# Reshaping a nanobody against an NlpC/P60 family protein

The target, an NlpC/P60 family protein from an unclassified Roseivivax: MQWSDEWIGLRYAEGARGPHAFDCLGLFIALQKARHGREIPDPACSIQQAVRRRVVAGMKASGDWLPVDRPEAGDALLFRVGRHAVHVGYCLGPRLMLHTEREGPGSVIEDFTFEPWRARLNGVFRFNA

The starting nanobody: QVQLVESGGGSVQAGGSLRLSCAASGVISSIRPMGWFRQAPGKQREFVAAIMWRSGLTYYADSVKGRFTITRDNAKNTMYLQMDSLKPEDTAVYYCNAEARKSYYEGYDYWGQGTQVTVSS

A model of the two together, with the target as the first chain:
């Protein structure tokens, strides 16, 4: 049994922070807390794309999350969907992520080196406290 | 299929404590979050607390933070809710809940029968 098994198949809801439903950011935050004991500041706001942009900006500005070239387990995978939408995944290794999205079937493991995620990838960040 | 059986409810005076138990049986390897909801007469069912079964990550409604503690015993497939500093507004039927995987992408909610908690002043 892999630790990730309990995190697969969880329902999607915009703005949800768990445990019964998550959006992409909510799942990422929960995984960082559960796996690493990390707390990611999460502003209260109803407009979730604005929240996602603010959280990503805060992670970069903190100096705790540094850009890296090669993905490793625990990294933040940042995606741009279309012109403006931000999406985030929890890296499981060089090819796999655990994430959830509005149009998807709930939380899943996907290969982010394949389309459409390959083209959407906009950065890889690693915690370096 | 998953079956959930609650126990431990009862009557206490305000300021008292109770410990609820929820024993799970069936296909328990498919369980994701487990937790507690409650429903007072004339009100909607509300979230109380939950735990991610393997990681142990816990969640609490603001109204119970600092007073209630959710735990699990993996060996017994049992979840507990320790309720301290009870208030009359905690009076409700408490339900155990589990989400279990239906398919790779979907889950089912399972509910226990409920156990009454009554807090008198």
């Amino acid at each position: 049994m892999q630790w990730s098994d309990e995190w697969i198949g969880l329902r999607y809801a915009e703005g949800a922070r768990g445990p019964h439903a998550f959006d992409c950011l909510g799942l990422f935050i929960a995984l960082q807390k559960a796996r690493h004991g990390r707390e990611i500041p999460d502003p209260a706001c109803s407009i979730q794309q604005a929240v996602r942009r603010r959280v990503v900006a805060g992670m970069k500005a903190s100096g705790d999350w540094l850009p890296v070239d090669r993905p490793e387990a625990g990294d933040a995978l940042l995606f741009r969907v279309g012109r403006h939408a931000v999406h985030v995944g929890y890296c499981l290794g060089p090819r796999l992520m655990l994430h959830t999205e509005r149009e998807g079937p709930g939380s899943v493991i996907e290969d982010f080196t394949f389309e459409p995620w390959r083209a959407r990838l906009n950065g890889v960040f690693r915690f370096n406290a | 299929q998953v079956q959930l059986v609650e126990s431990g409810g009862g009557s206490v005076q305000a300021g008292g404590s109770l410990r609820l138990s929820c024993a799970a049986s069936g296909v328990i390897s498919s369980i994701r979050p487990m937790g507690w909801f409650r429903q007072a007469p004339g009100k909607q069912r509300e979230f109380v607390a939950a735990i991610m079964w393997r990681s142990g990550l816990t969640y609490y409604a603001d109204s119970v933070k600092g007073r209630f503690t959710i735990t699990r015993d993996n060996a017994k497939n049992t979840m507990y809710l320790q309720m301290d500093s009870l208030k009359p507004e905690d009076t409700a039927v408490y339900y155990c809940n589990a989400e279990a995987r239906k398919s790779y992408y979907e889950g089912y909610d399972y509910w226990g029968q409920g156990t009454q908690v009554t807090v008198s002043s």

The site spans target residues D5 to R11, the R17 to F22 loop, a helical patch of A30, K33 and A34, and the stretch from P105 to V108. Numbering is sequential along each chain, rather than by an antibody scheme. Every structure and binding outcome here comes from computation, not experiment.

## R to N at position 32

This CDR1 change increases predicted affinity. Arginine lies against target E6 and L10 and hydrogen-bonds to the I8 backbone, whereas the shorter asparagine bonds to the E6 backbone. CDR3 contacts also rearrange, leaving the source of the gain unclear. The candidate becomes the running best.

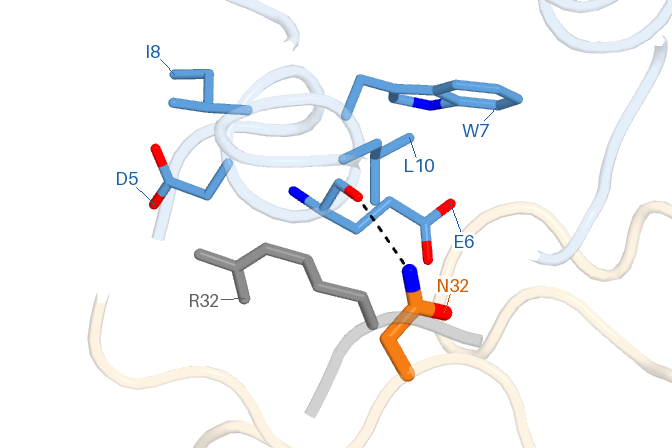
R to N at 32 near target E6, I8 and L10, with the old side chain gray, the new one orange and the target blue. Dashes in these pictures mark polar contacts in a single prediction; only those that persist from model to model count as bonds in the text.

## Y to L at position 104

With leucine at this CDR3 position, the candidate scores far below the running best. The tyrosine rests on target P105 and G106, and without it no reliable binding mode emerges. The broad ring may be an important support in this pose.

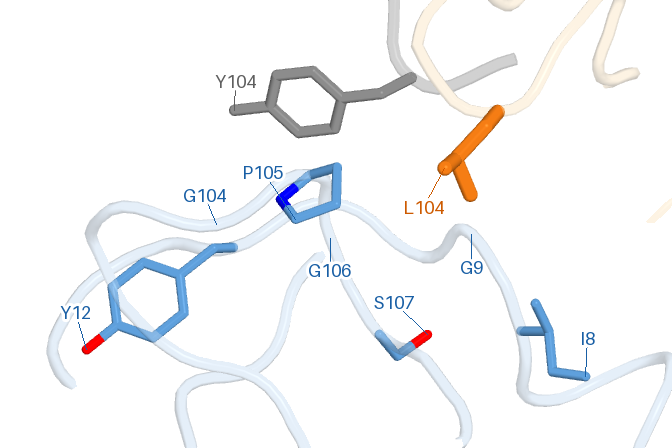
Y to L at 104, overlaid on the earlier pose near target P105 and G106.

## E to K at position 99

Predicted affinity decreases sharply, and the complex cannot be modelled with confidence. In CDR3, E99 forms a salt bridge with target R11 and touches H20. Lysine would put like charges together, a likely reason for the drop.

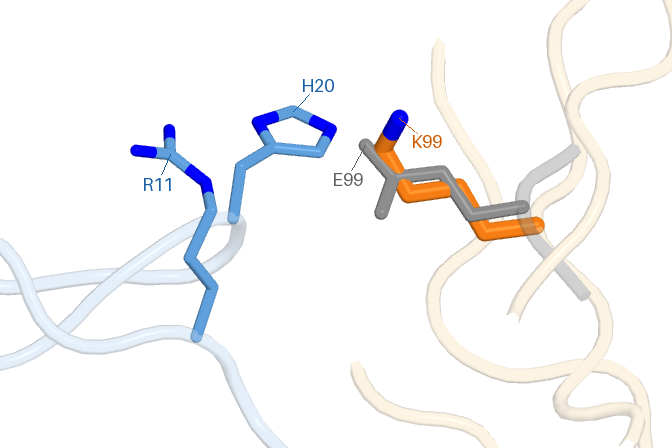
E to K at 99, beside target R11 and H20.

## S to I at position 55

This CDR2 candidate outperforms the running best by a wide margin in silico and replaces it. Serine's hydrogen bonds to target E6 give way to isoleucine packing against E6 and W7, while binder M52 picks up target L10, P19 and F22. Burying nonpolar surface seems worth more here than bonds that water can also supply.

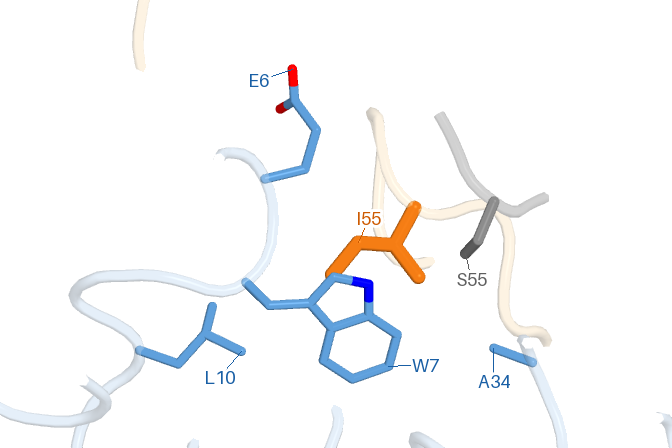
S to I at 55, beside target E6 and W7.

## N to R at position 32 and P to T at position 33

Together these CDR1 changes increase predicted affinity, and both are kept. Where asparagine now only grazes target L10, the restored arginine lies against it and bonds to the I8 and G9 backbone. Threonine retains proline's contact with target P19 but gives up H20. The pose shifts, relieving a close approach of like charges between binder R101 and target R11. Neither change can be credited alone.

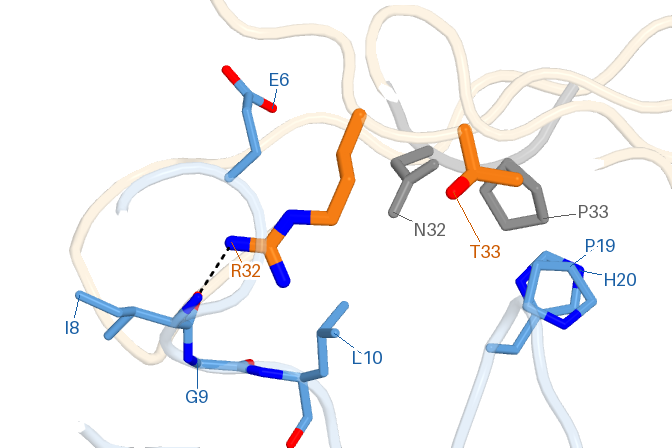
N to R at 32 and P to T at 33, near target I8, G9, L10 and P19.

## R to T at position 101

The candidate scores below the running best. From CDR3, arginine hydrogen-bonds to the backbone of target D5 and I8, while threonine makes no lasting contact. It is probably too short to reach those carbonyls.

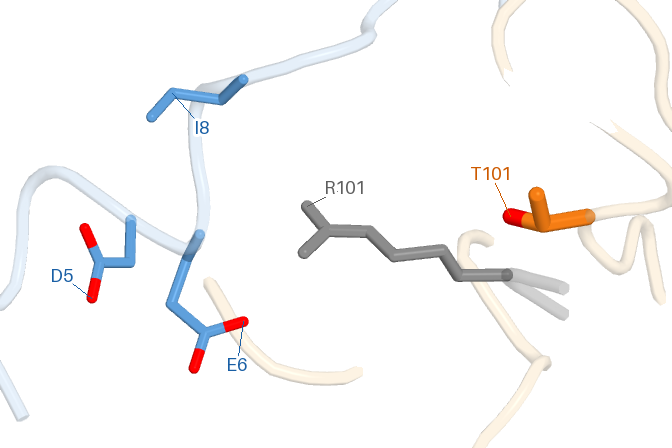
R to T at 101, near target D5 and I8.

## N to I at position 97

Isoleucine at the base of CDR3 underperforms badly in silico. Asparagine only brushes target H20, isoleucine has no stable partner, and binder R101 loses its bond to target D5. These modest differences do not explain so large a fall.

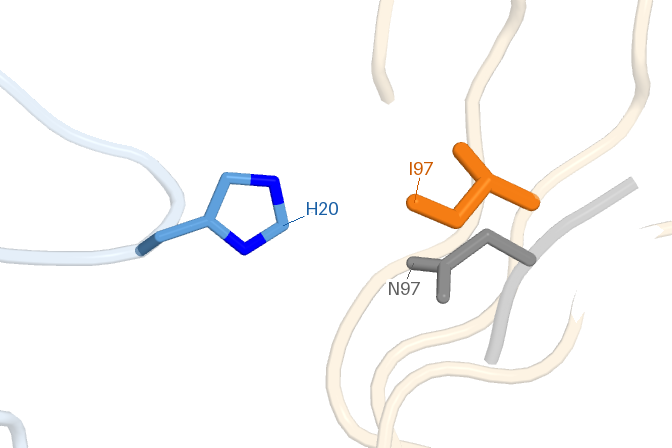
N to I at 97, near target H20.

## Y to H at position 59 and Y to F at position 105

Predicted affinity decreases steeply for this pair. In CDR2, histidine still meets target G18 and P19; in CDR3, phenylalanine still meets I8, G9, P105 and V108. With the same partners retained, the contacts neither explain the loss nor single out a change.

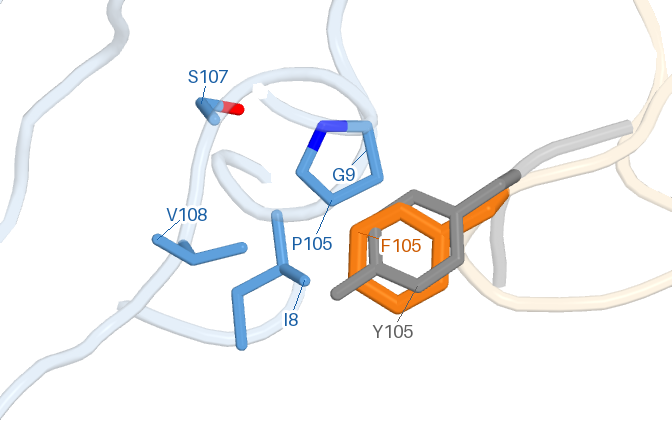
Y to F at 105, among target I8, G9, P105 and V108.

## Y to L at position 104 and G to T at position 107

This CDR3 pair scores above the running best and is carried forward. Tyrosine by now only skims target I8 and G9, whereas leucine settles against I8. Threonine adds a hydrogen bond to target R11 where glycine offered no contact.

The same leucine scored far lower earlier, when tyrosine rested on target P105 and G106. The altered pose may now accommodate it, or threonine may compensate.

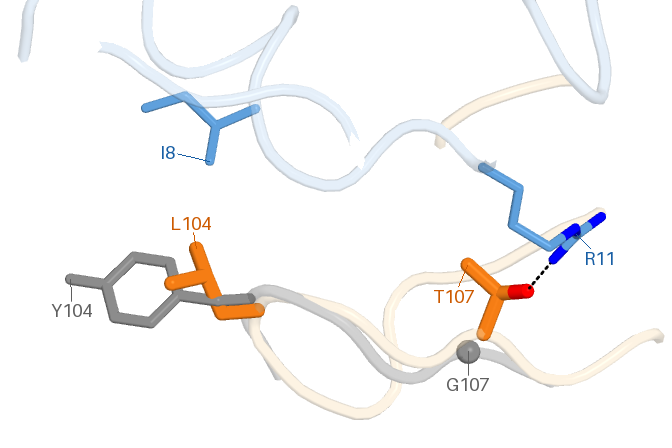
Y to L at 104 and G to T at 107, beside target I8 and R11.

## I to S at position 55

Returning to serine greatly decreases predicted affinity. The hydrogen bonds to target E6 come back, but isoleucine's packing disappears, and binder M52 swings from target L10 and F22 toward E6 and W7. This supports the idea that I55 helps seat its neighbour.

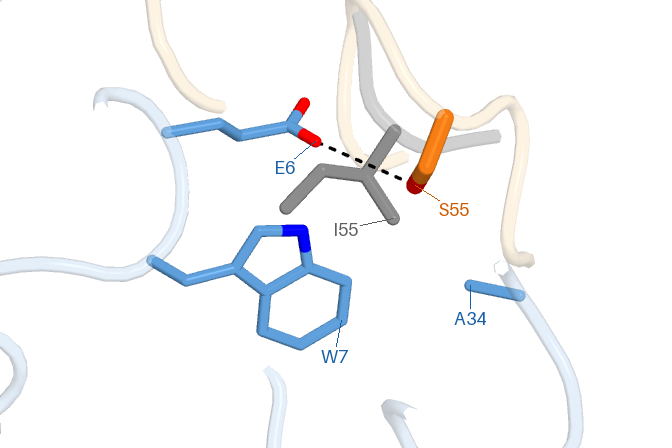
I to S at 55, near target E6 and W7.

## E to F at position 99

The candidate falls far below the running best in silico. Phenylalanine lies against target R11 in place of the salt bridge, and binder R32 and L104 lose contacts too. A ring can pair with arginine, but here it seems a poor substitute for negative charge.

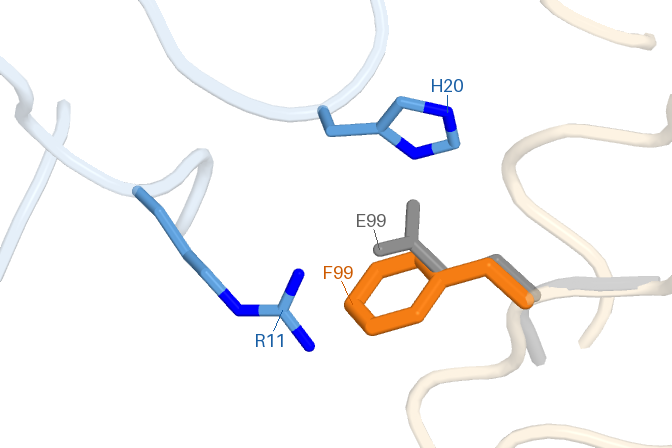
E to F at 99, beside target R11 and H20.

## L to Y at position 57

This CDR2 change brings a large decrease in predicted affinity, with no dependable pose. Leucine fits against target A30, K33 and A34, a helical surface that may not accommodate a larger, more polar side chain.

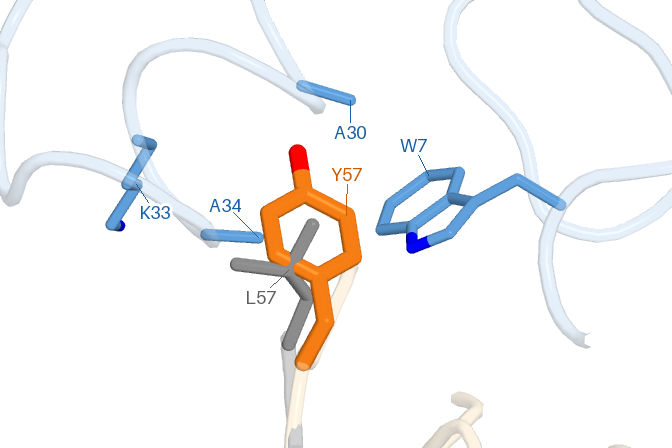
L to Y at 57, near target A30, K33 and A34.

## E to R at position 99

Arginine scores far below the running best. It contacts and hydrogen-bonds to target H20, but the salt bridge to R11 is gone, as is binder T107's bond to that residue. Lysine, phenylalanine and arginine all remove the acid, which is probably their shared problem.

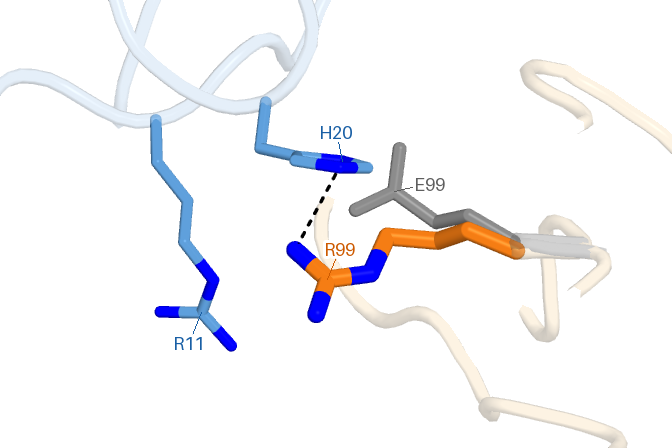
E to R at 99, beside target R11 and H20.

## I to T at position 28

Predicted affinity is essentially unchanged, and the running best stays. Neither side chain at this CDR1 position engages the target consistently, so its polarity appears to matter little.

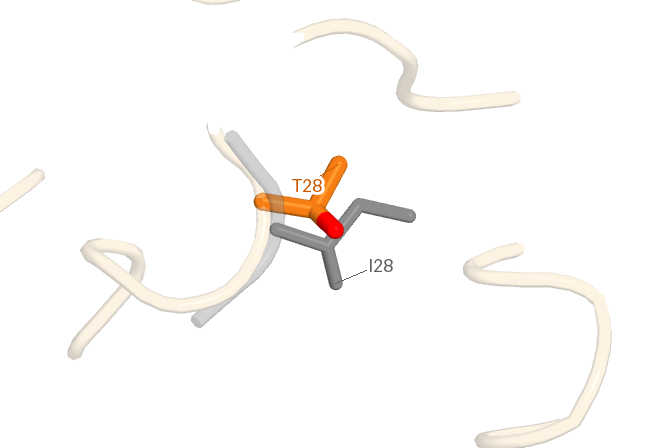
I to T at 28, with no target residue close enough to draw.

## T to P at position 33 and I to S at position 55

The combination underperforms heavily in silico. Proline adds target H20 to the P19 contact, while serine again trades packing for bonds to E6 and binder M52 leaves L10 and F22. Serine alone already causes a large drop, so we learn little about proline.

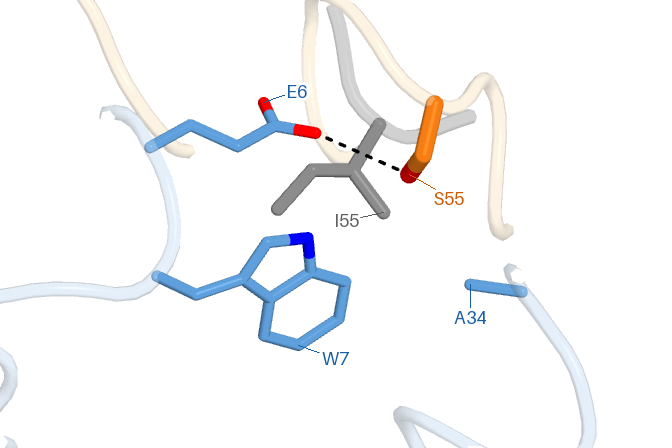
I to S at 55, near target E6, W7 and A34.

## Y to M at position 59

Predicted affinity decreases markedly. Methionine still touches target G18 and P19, but binder T33 and M52 lose P19, and M52 also loses L10. Tyrosine's broad, rigid ring may hold this loop against the binder in a way a flexible chain cannot.

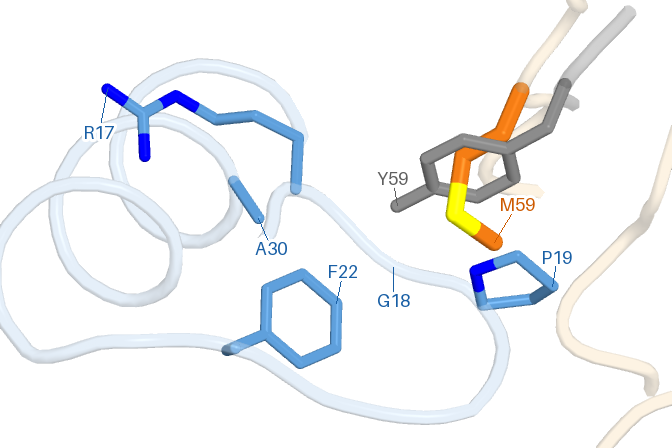
Y to M at 59, beside target G18 and P19.

## L to V at position 104

The candidate scores about level with the running best, which is retained. Leucine sits against target I8, while the shorter valine only grazes I8 and G9. Close packing here seems dispensable in this pose.

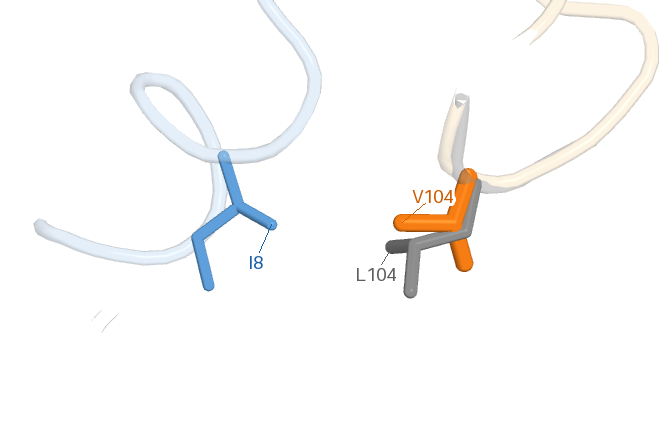
L to V at 104, near target I8.

## R to S at position 54 and L to K at position 57

These CDR2 changes score far below the running best and yield no trustworthy pose. Serine cannot make arginine's salt bridge to target E6, and lysine would replace leucine's nonpolar fit with a positive charge near target K33. Either or both could be responsible.

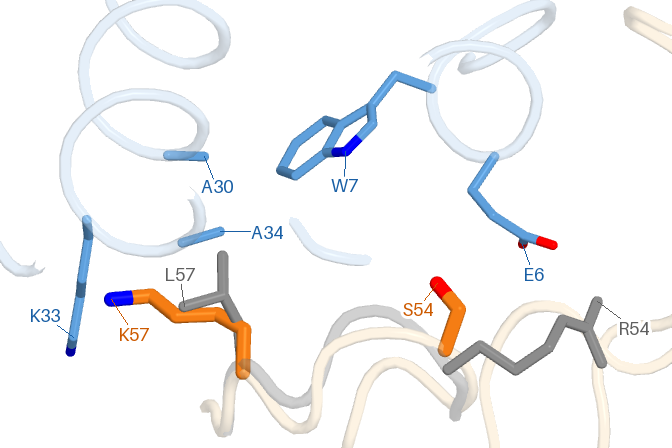
R to S at 54 and L to K at 57, overlaid on the earlier pose near target E6, A30, K33 and A34.

## The resulting design

The best design overall carries P to T at position 33, S to I at 55, Y to L at 104 and G to T at 107, with arginine restored at 32. Its predicted affinity is far above the starting nanobody's, and its interface is modelled confidently.

Its sequence: QVQLVESGGGSVQAGGSLRLSCAASGVISSIRTMGWFRQAPGKQREFVAAIMWRIGLTYYADSVKGRFTITRDNAKNTMYLQMDSLKPEDTAVYYCNAEARKSLYETYDYWGQGTQVTVSS

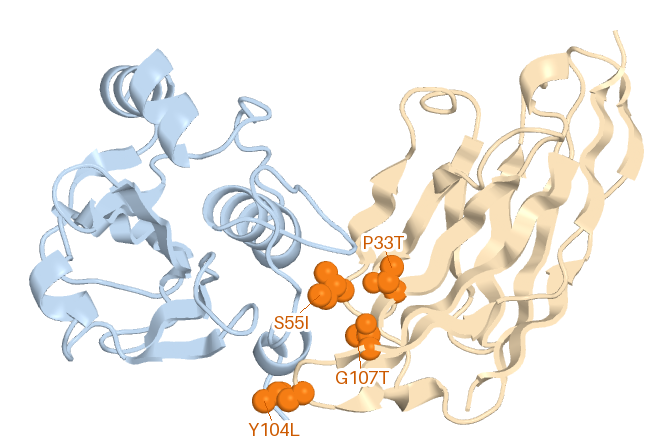
The final complex, with the target pale blue, the binder pale orange and side chains that differ from the start as orange spheres.

## What this target wants

The predictions favor a nonpolar centre in CDR2: binder I55 against target E6 and W7, M52 against L10, P19 and F22, and a compact leucine at 57 against the A30 to A34 helix. Tyrosine is preferred at 59, over target G18 and P19.

Around that centre, they favor an acid at binder position 99 facing target R11, and a long arginine at 101 reaching the target backbone. Binder R32, T33, R54, Y105 and T107 also make contacts in the best model, but their individual contributions there are not isolated. Position 28 tolerates threonine, and 104 accepts leucine or valine in the final setting.

The changes to avoid, by these predictions, are serine at 55, tyrosine at 57, methionine at 59, isoleucine at 97, threonine at 101 and, most consistently, losing the negative charge at 99.